The target was a putative pyridoxamine 5'-phosphate oxidase domain-containing protein from Actinomycetota. Its site combined a helical stretch rich in aromatic side chains, a largely nonpolar strand surface and a cluster of arginines.

Target sequence: MAEEVDYEDLTTMRLSEAEVEQMLENGGECIFNWTTKEGYPVGVVVAFVYQDGKIWTTCAERRKRVPALKARPQSGVVINAGGKTASFKGDSIIHTNDDDDFDELKSWFYRRLSRLDKMPDDPYVQSFAKFLDSPHRVIIETEARLVVGFDTAKFHSFTVEAMAAAEAEG

Starting design, a 68-residue minibinder: SEQEKYEEGKRIGKILLPDVEKLGTPEVVAKLKALMKAAAEATPDDVDDAVLFLFHFMVRFRERMAAQ

All structures and outcomes here were computed by structure prediction, and none was measured.

Helix 3 of the starting binder made most of the contacts. Its acidic beginning faced target R62, R63, R65 and R137, its middle lay against the strands and target F128 and F131, and its end reached target R115, D122 and Y124. Helices 1 and 2 added contacts alongside. Each variant was made from the running best, initially this design.

## Variant 1: M58I

Binder M58, in helix 3, rested against target Y124. Replacing it with isoleucine gave a large predicted loss, and methionine stayed. I58 still touched the tyrosine, but the binder shifted on the target, losing contacts that included the salt bridge from its K31 to target E29. A shorter, beta-branched side chain probably could not meet the ring in the same way as flexible methionine.

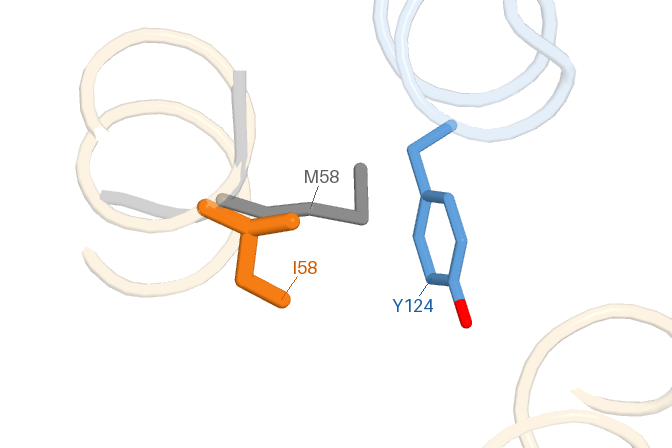
Binder mutation M58I beside target Y124, with the old side chain in gray, the new one in orange and the target residue in blue. Here and below, any dashes link polar atoms that lie close in one sampled model; the text goes by what most predictions agree on, which may be fewer bonds.

## Variant 2: F53L

Leucine replaced binder F53, which lay in helix 3 against target strand residues E29, V45 and V46. The variant ranked better and became the running best. L53 touched the same residues, so the contacts alone did not explain the gain. The smaller side chain may have fitted more comfortably while still covering the nonpolar surface.

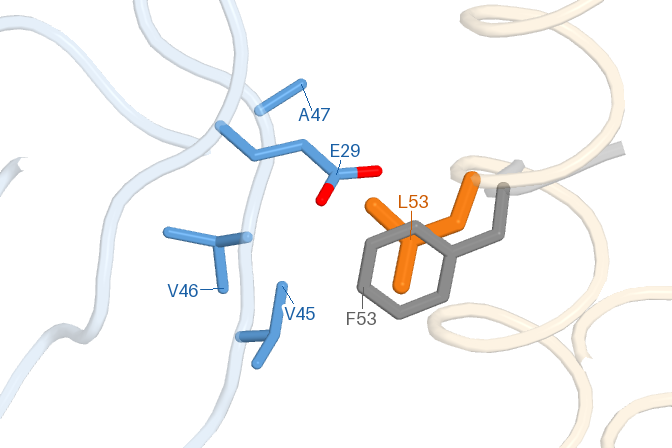
Binder mutation F53L with target E29, V45, V46 and A47.

## Variant 3: F55M and R62V

Both mutations fell in helix 3, where binder F55 touched target S127, F128 and F131, and binder R62 lay against target Y124 and formed a salt bridge with D122. The predicted effect was strongly negative, and the pair was dropped.

M55 kept the same partners, while V62 retained only target Y124. Losing the salt bridge, the aromatic ring or both could have caused the decline.

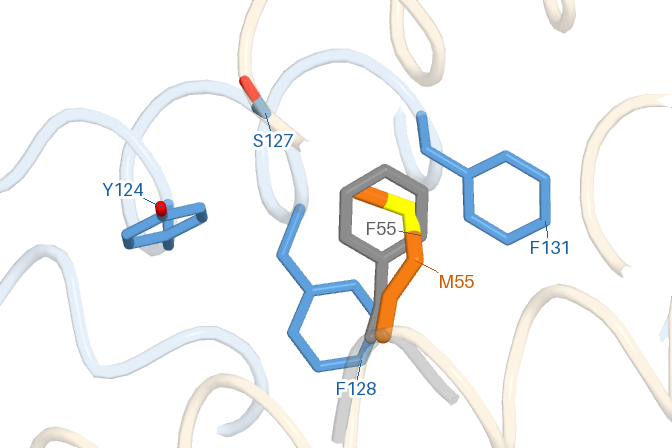
Binder mutation F55M with target Y124, S127, F128 and F131.

## Variant 4: K5F and E63W

Binder K5, in helix 1, touched target F131, while binder E63, in helix 3, paired with target R115 and touched M119. Making both aromatic was predicted to diminish binding, so neither mutation was kept.

F5 stayed on target F131, and W63 met target K118 and M119 but no longer R115. The new packing may not have made up for the lost salt bridge, although neither mutation was tested alone.

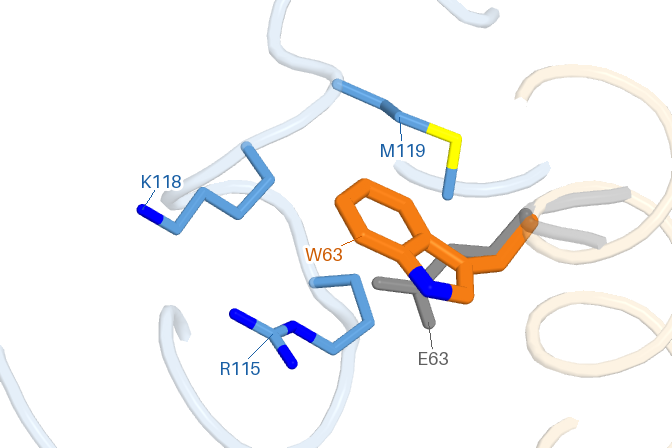
Binder mutation E63W near target R115, K118 and M119.

## Variant 5: Q3E and D46E

Glutamate replaced both binder Q3, a helix 1 residue with no consistent target partner, and binder D46, which paired with target R63 from helix 3. The ranking hardly moved, and the running best stood.

E3 found no partner either, and E46 only grazed target R63. Helix 1 contacts rearranged, with binder I12 taking over from I15 on target Y124. The D46 salt bridge appeared dispensable, unless other changes offset its loss.

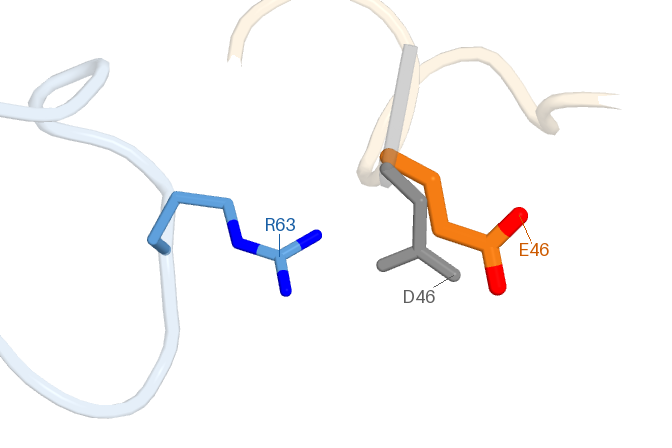
Binder mutation D46E beside target R63.

## Variant 6: R62L and E63Y

This variant replaced two neighboring charges in helix 3: binder R62, paired with target D122, and binder E63, paired with target R115. It ranked far worse and was set aside.

L62 touched only target Y124, Y63 scarcely reached target R115, and binder H56 lost contact with target F128. This end of the site seemed to favor complementary charges over added hydrophobic bulk, though each mutation's share was unknown.

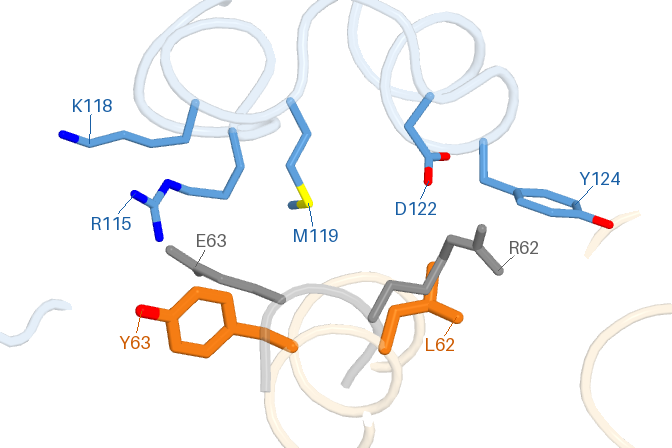
Binder mutations R62L and E63Y with target R115, K118, M119, D122 and Y124.

## Variant 7: I15W

Binder I15, which touched target Y124 from helix 1, became tryptophan. Predicted binding was essentially unchanged, and isoleucine remained. W15 both packed against the tyrosine and hydrogen-bonded to it, and binder E8 gained a hydrogen bond to target S127. Such bonds compete with water, which may explain why they added so little.

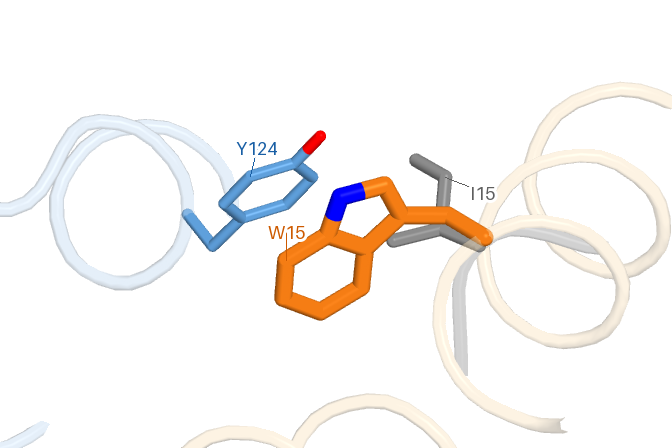
Binder mutation I15W next to target Y124.

## Variant 8: F55Y

This mutation added a hydroxyl to binder F55, the ring lying against target S127, F128 and F131. The predicted effect was neutral, so the running best kept phenylalanine. Y55 preserved the packing and formed a hydrogen bond to target S127. There was evidently room for the hydroxyl, but little benefit from it.

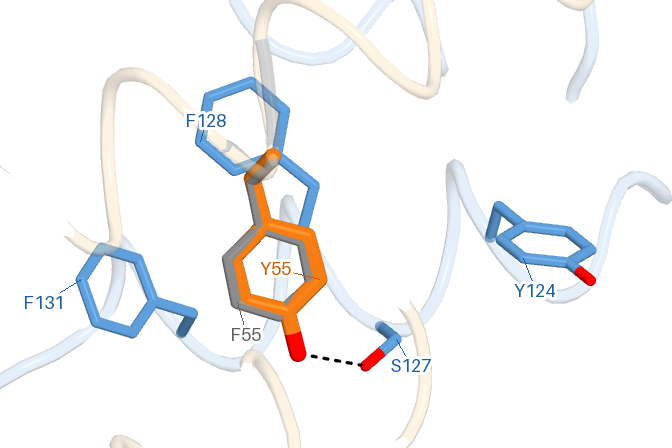
Binder mutation F55Y among target Y124, S127, F128 and F131.

## Variant 9: H56F

Phenylalanine took the place of binder H56, which sat midway along helix 3 against target G28, A47 and F128. The variant ranked about level with the running best and was not adopted. F56 kept those partners and also reached target E29 and L113. Either ring seemed to fill the space adequately, suggesting that histidine's polarity was not essential.

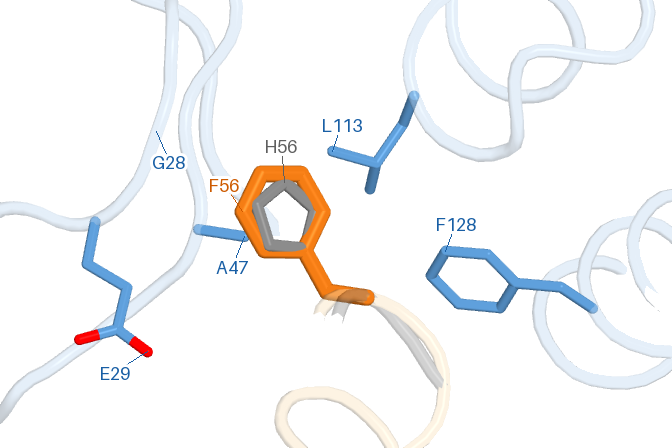
Binder mutation H56F with target G28, E29, A47, L113 and F128.

## Variant 10: V59N

Binder V59, in helix 3, nestled among target R115, V125 and F128. Changing it to asparagine brought a predicted loss, and valine was retained.

N59 hydrogen-bonded to the backbone of target S114 and still touched V125 and F128, but left R115. Binder R62 also stopped packing against target D122. The new bond probably did not repay the cost of placing a polar amide in largely nonpolar surroundings.

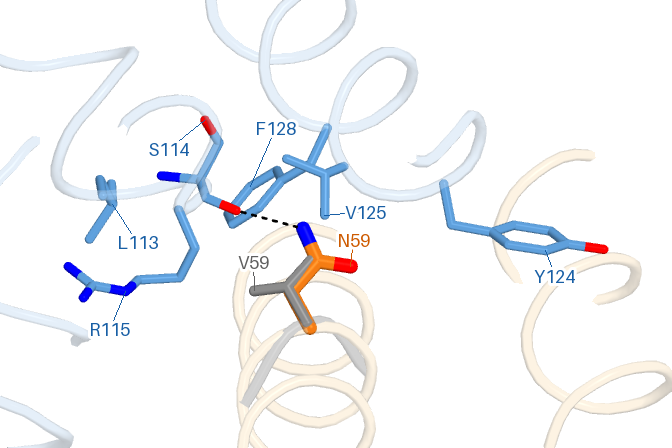
Binder mutation V59N with target L113, S114, R115, Y124, V125 and F128.

## Variant 11: K31Y

In helix 2, binder K31 formed a salt bridge with target E29. Tyrosine there made no appreciable difference to predicted binding and was not carried forward. Y31 lay against the same glutamate and hydrogen-bonded to it, so a positive charge did not appear necessary.

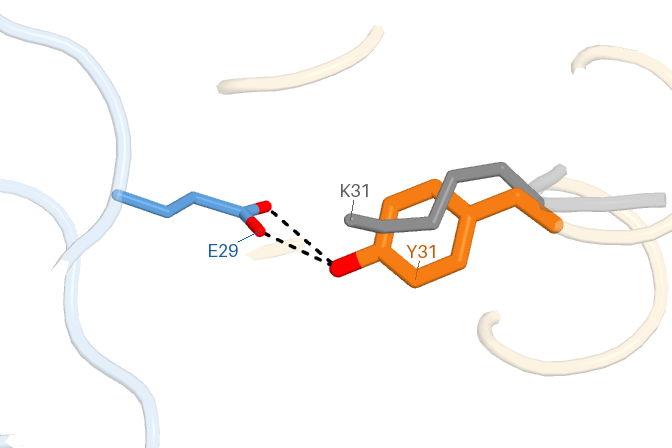
Binder mutation K31Y beside target E29.

## Variant 12: K5L

Binder K5, resting on target F131, was changed to leucine. The result was neither a predicted gain nor a loss, and lysine stayed. L5 touched the same ring, and the hydrocarbon portion of lysine had probably been providing similar packing already.

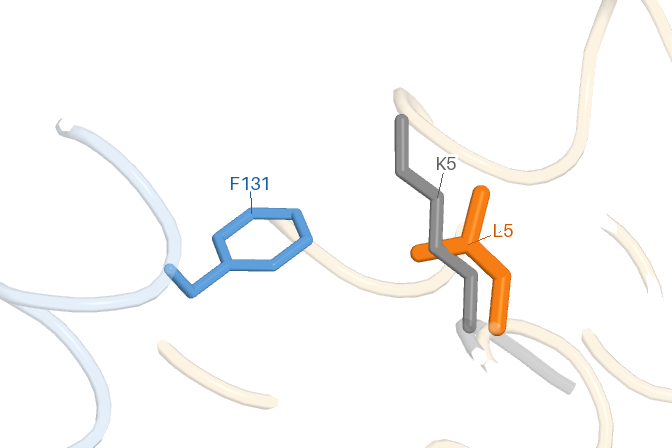
Binder mutation K5L next to target F131.

## Variant 13: E8N and F55L

Binder E8, in helix 1, only brushed target S127 and F131, whereas binder F55 sat against both and against F128. With asparagine and leucine in their respective places, the design ranked much as before, and neither was kept.

N8 had no lasting target contact, and L55 held target F128 and F131 but not S127. In helix 1, binder Y6 gained contact with target F131, and binder I12 replaced I15 on target Y124. An aromatic residue at position 55 thus seemed optional, at least with these accompanying changes.

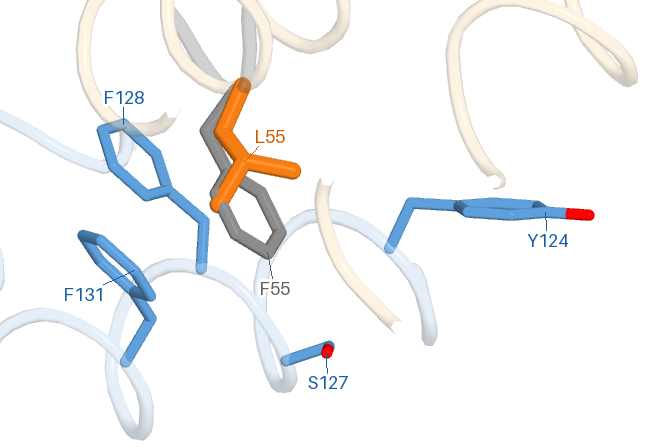
Binder mutation F55L with target Y124, S127, F128 and F131.

## Variant 14: K31R

Arginine replaced binder K31, the salt-bridge partner of target E29. The predicted effect was negligible, leaving the running best in place. R31 made the same pairing. Together with K31Y, this suggested a tolerant position where several hydrogen-bond donors could serve.

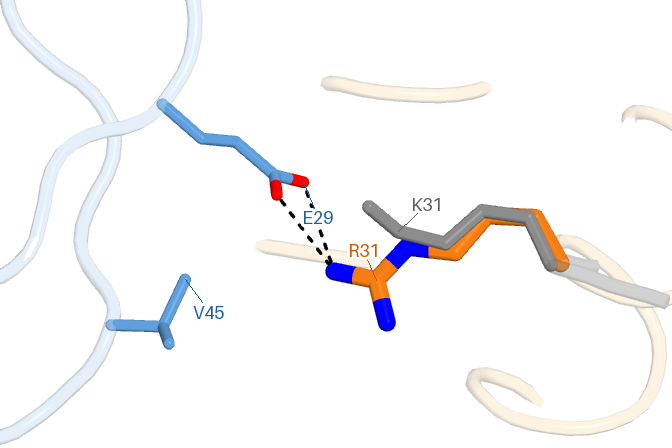
Binder mutation K31R near target E29 and V45.

## Variant 15: F55I and E63Q

This pair altered binder F55, on target S127, F128 and F131, and binder E63, which paired with target R115 and touched M119. It was predicted to diminish binding sharply and was discarded.

I55 lost target S127, Q63 exchanged the salt bridge for a hydrogen bond, and binder R62 no longer packed against target D122. Leucine had shown the same partners as I55 in variant 13 without a penalty. Isoleucine's beta-branching, less suited to a helix, and the missing charge at position 63 were therefore both plausible causes, but could not be separated.

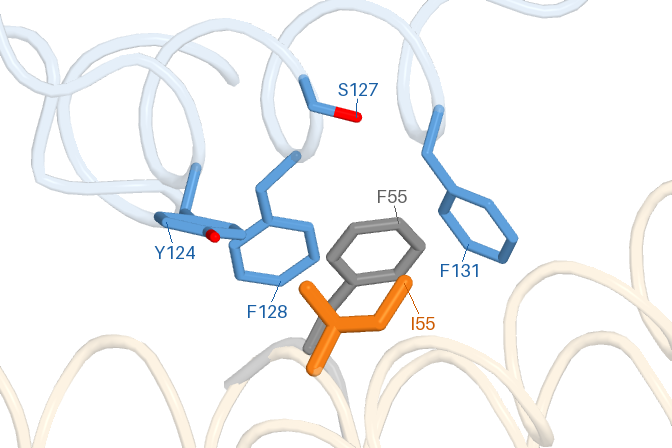
Binder mutation F55I among target Y124, S127, F128 and F131.

## Variant 16: E2L and D46R

Binder E2, in helix 1, formed a salt bridge with target R62, and binder D46 formed one with target R63. Replacing them with leucine and arginine left the ranking about where it was, and the pair was not adopted.

L2 had no steady partner, R46 brought a positive charge close to target R63, and binder D45 lost its bridge to target R62. These contacts did not explain the neutral outcome, although water may have screened the charges along this loop.

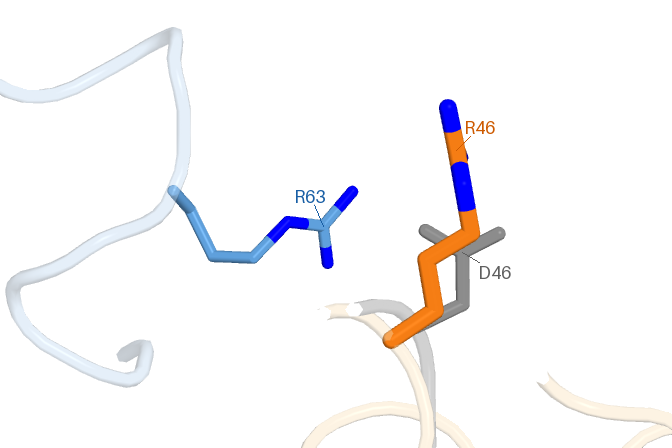
Binder mutation D46R beside target R63.

## Variant 17: I12L and D46E

Binder I12, in helix 1, had no consistent target contact in the running best, and binder D46 paired with target R63. Changing them to leucine and glutamate was predicted to boost binding, and both mutations entered the running best.

L12 packed against target Y124 and made a backbone hydrogen bond with it, while binder I15 left that ring. E46 barely reached target R63. Binder E2 traded target R62 for a hydrogen bond to S134, and binder K5 engaged target K130. Helix 1 may have settled more favorably on the target. D46E had been neutral alongside Q3E, which hinted at a role for leucine, but no variant isolated I12L.

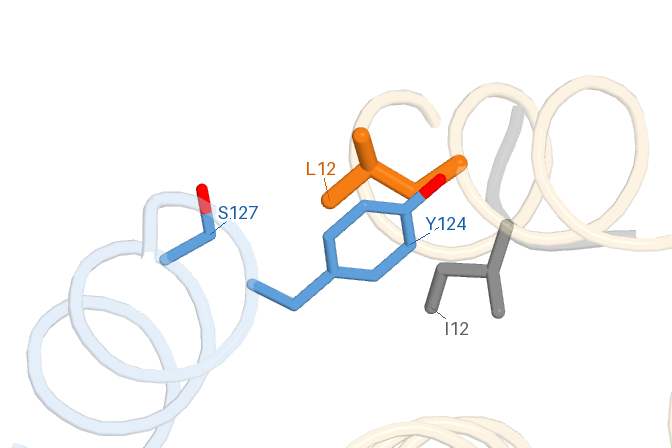
Binder mutation I12L with target Y124 and S127.

## Variant 18: R60K

Binder R60, in helix 3, donated a hydrogen bond to the backbone of target N26. Lysine in its place left predicted binding about the same, and arginine was retained. The shorter K60 made only glancing contact with that residue, suggesting that the hydrogen bond had contributed little.

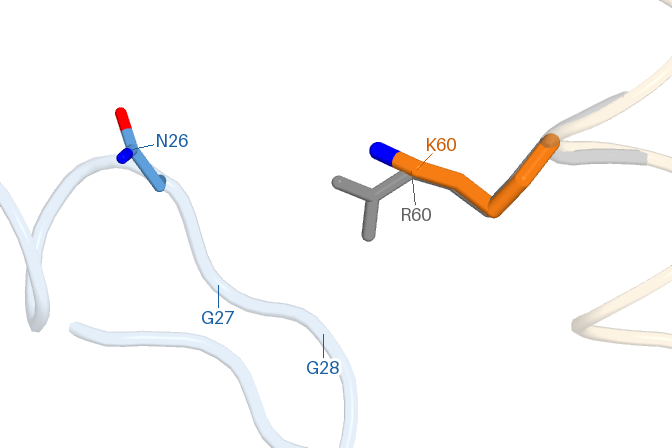
Binder mutation R60K near target N26, G27 and G28.

## The overall best design

Variant 17, carrying F53L, I12L and D46E, was the overall best. It ranked far better than the start, and its interface was predicted with confidence.

Final sequence: SEQEKYEEGKRLGKILLPDVEKLGTPEVVAKLKALMKAAAEATPDEVDDAVLLLFHFMVRFRERMAAQ

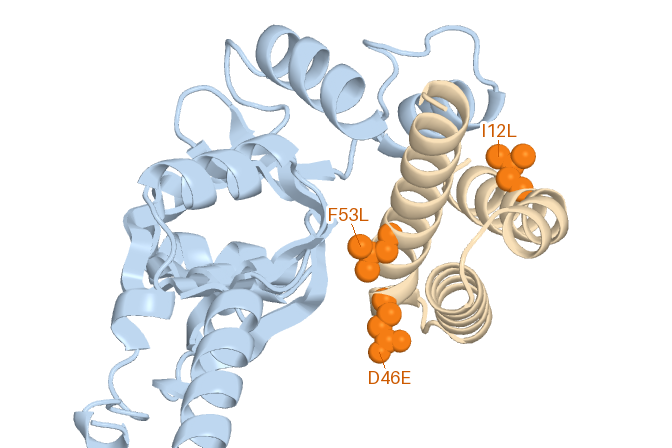
The final complex, with the target in pale blue, the binder in pale orange and the side chains changed by I12L, D46E and F53L as orange spheres.

## What the predictions favored

The predictions favored a nonpolar face on binder helix 3 against the target's aromatic helix and neighboring strands. Leucine was preferred to phenylalanine at binder position 53, methionine strongly to isoleucine at 58, and valine to asparagine at 59. Position 55 accepted phenylalanine, tyrosine or, alongside E8N, leucine, and position 56 took histidine or phenylalanine. In helix 1, the best design placed L12 and L16 against target Y124.

Charge pairs flanked this face. Every variant that replaced binder R62 or E63, the partners of target D122 and R115, ranked worse or far worse. Each carried two mutations, but keeping arginine and glutamate there remained the best-supported choice. At the other end, binder D48 and D49 paired with target arginines, while nearby binder V51 and L52 covered target F131. These four were never varied, so their importance rested on modelled contacts alone.

Binder positions 2, 5, 15, 31, 46 and 60 each tolerated at least one substitution, and an extra hydrogen bond did not reliably help. Overall, the predictions favored snug nonpolar packing with complementary charges at the end of helix 3. They argued against beta-branching at binder position 58, a polar side chain at 59, a bulky ring at 53 and removal of the charges at 62 and 63.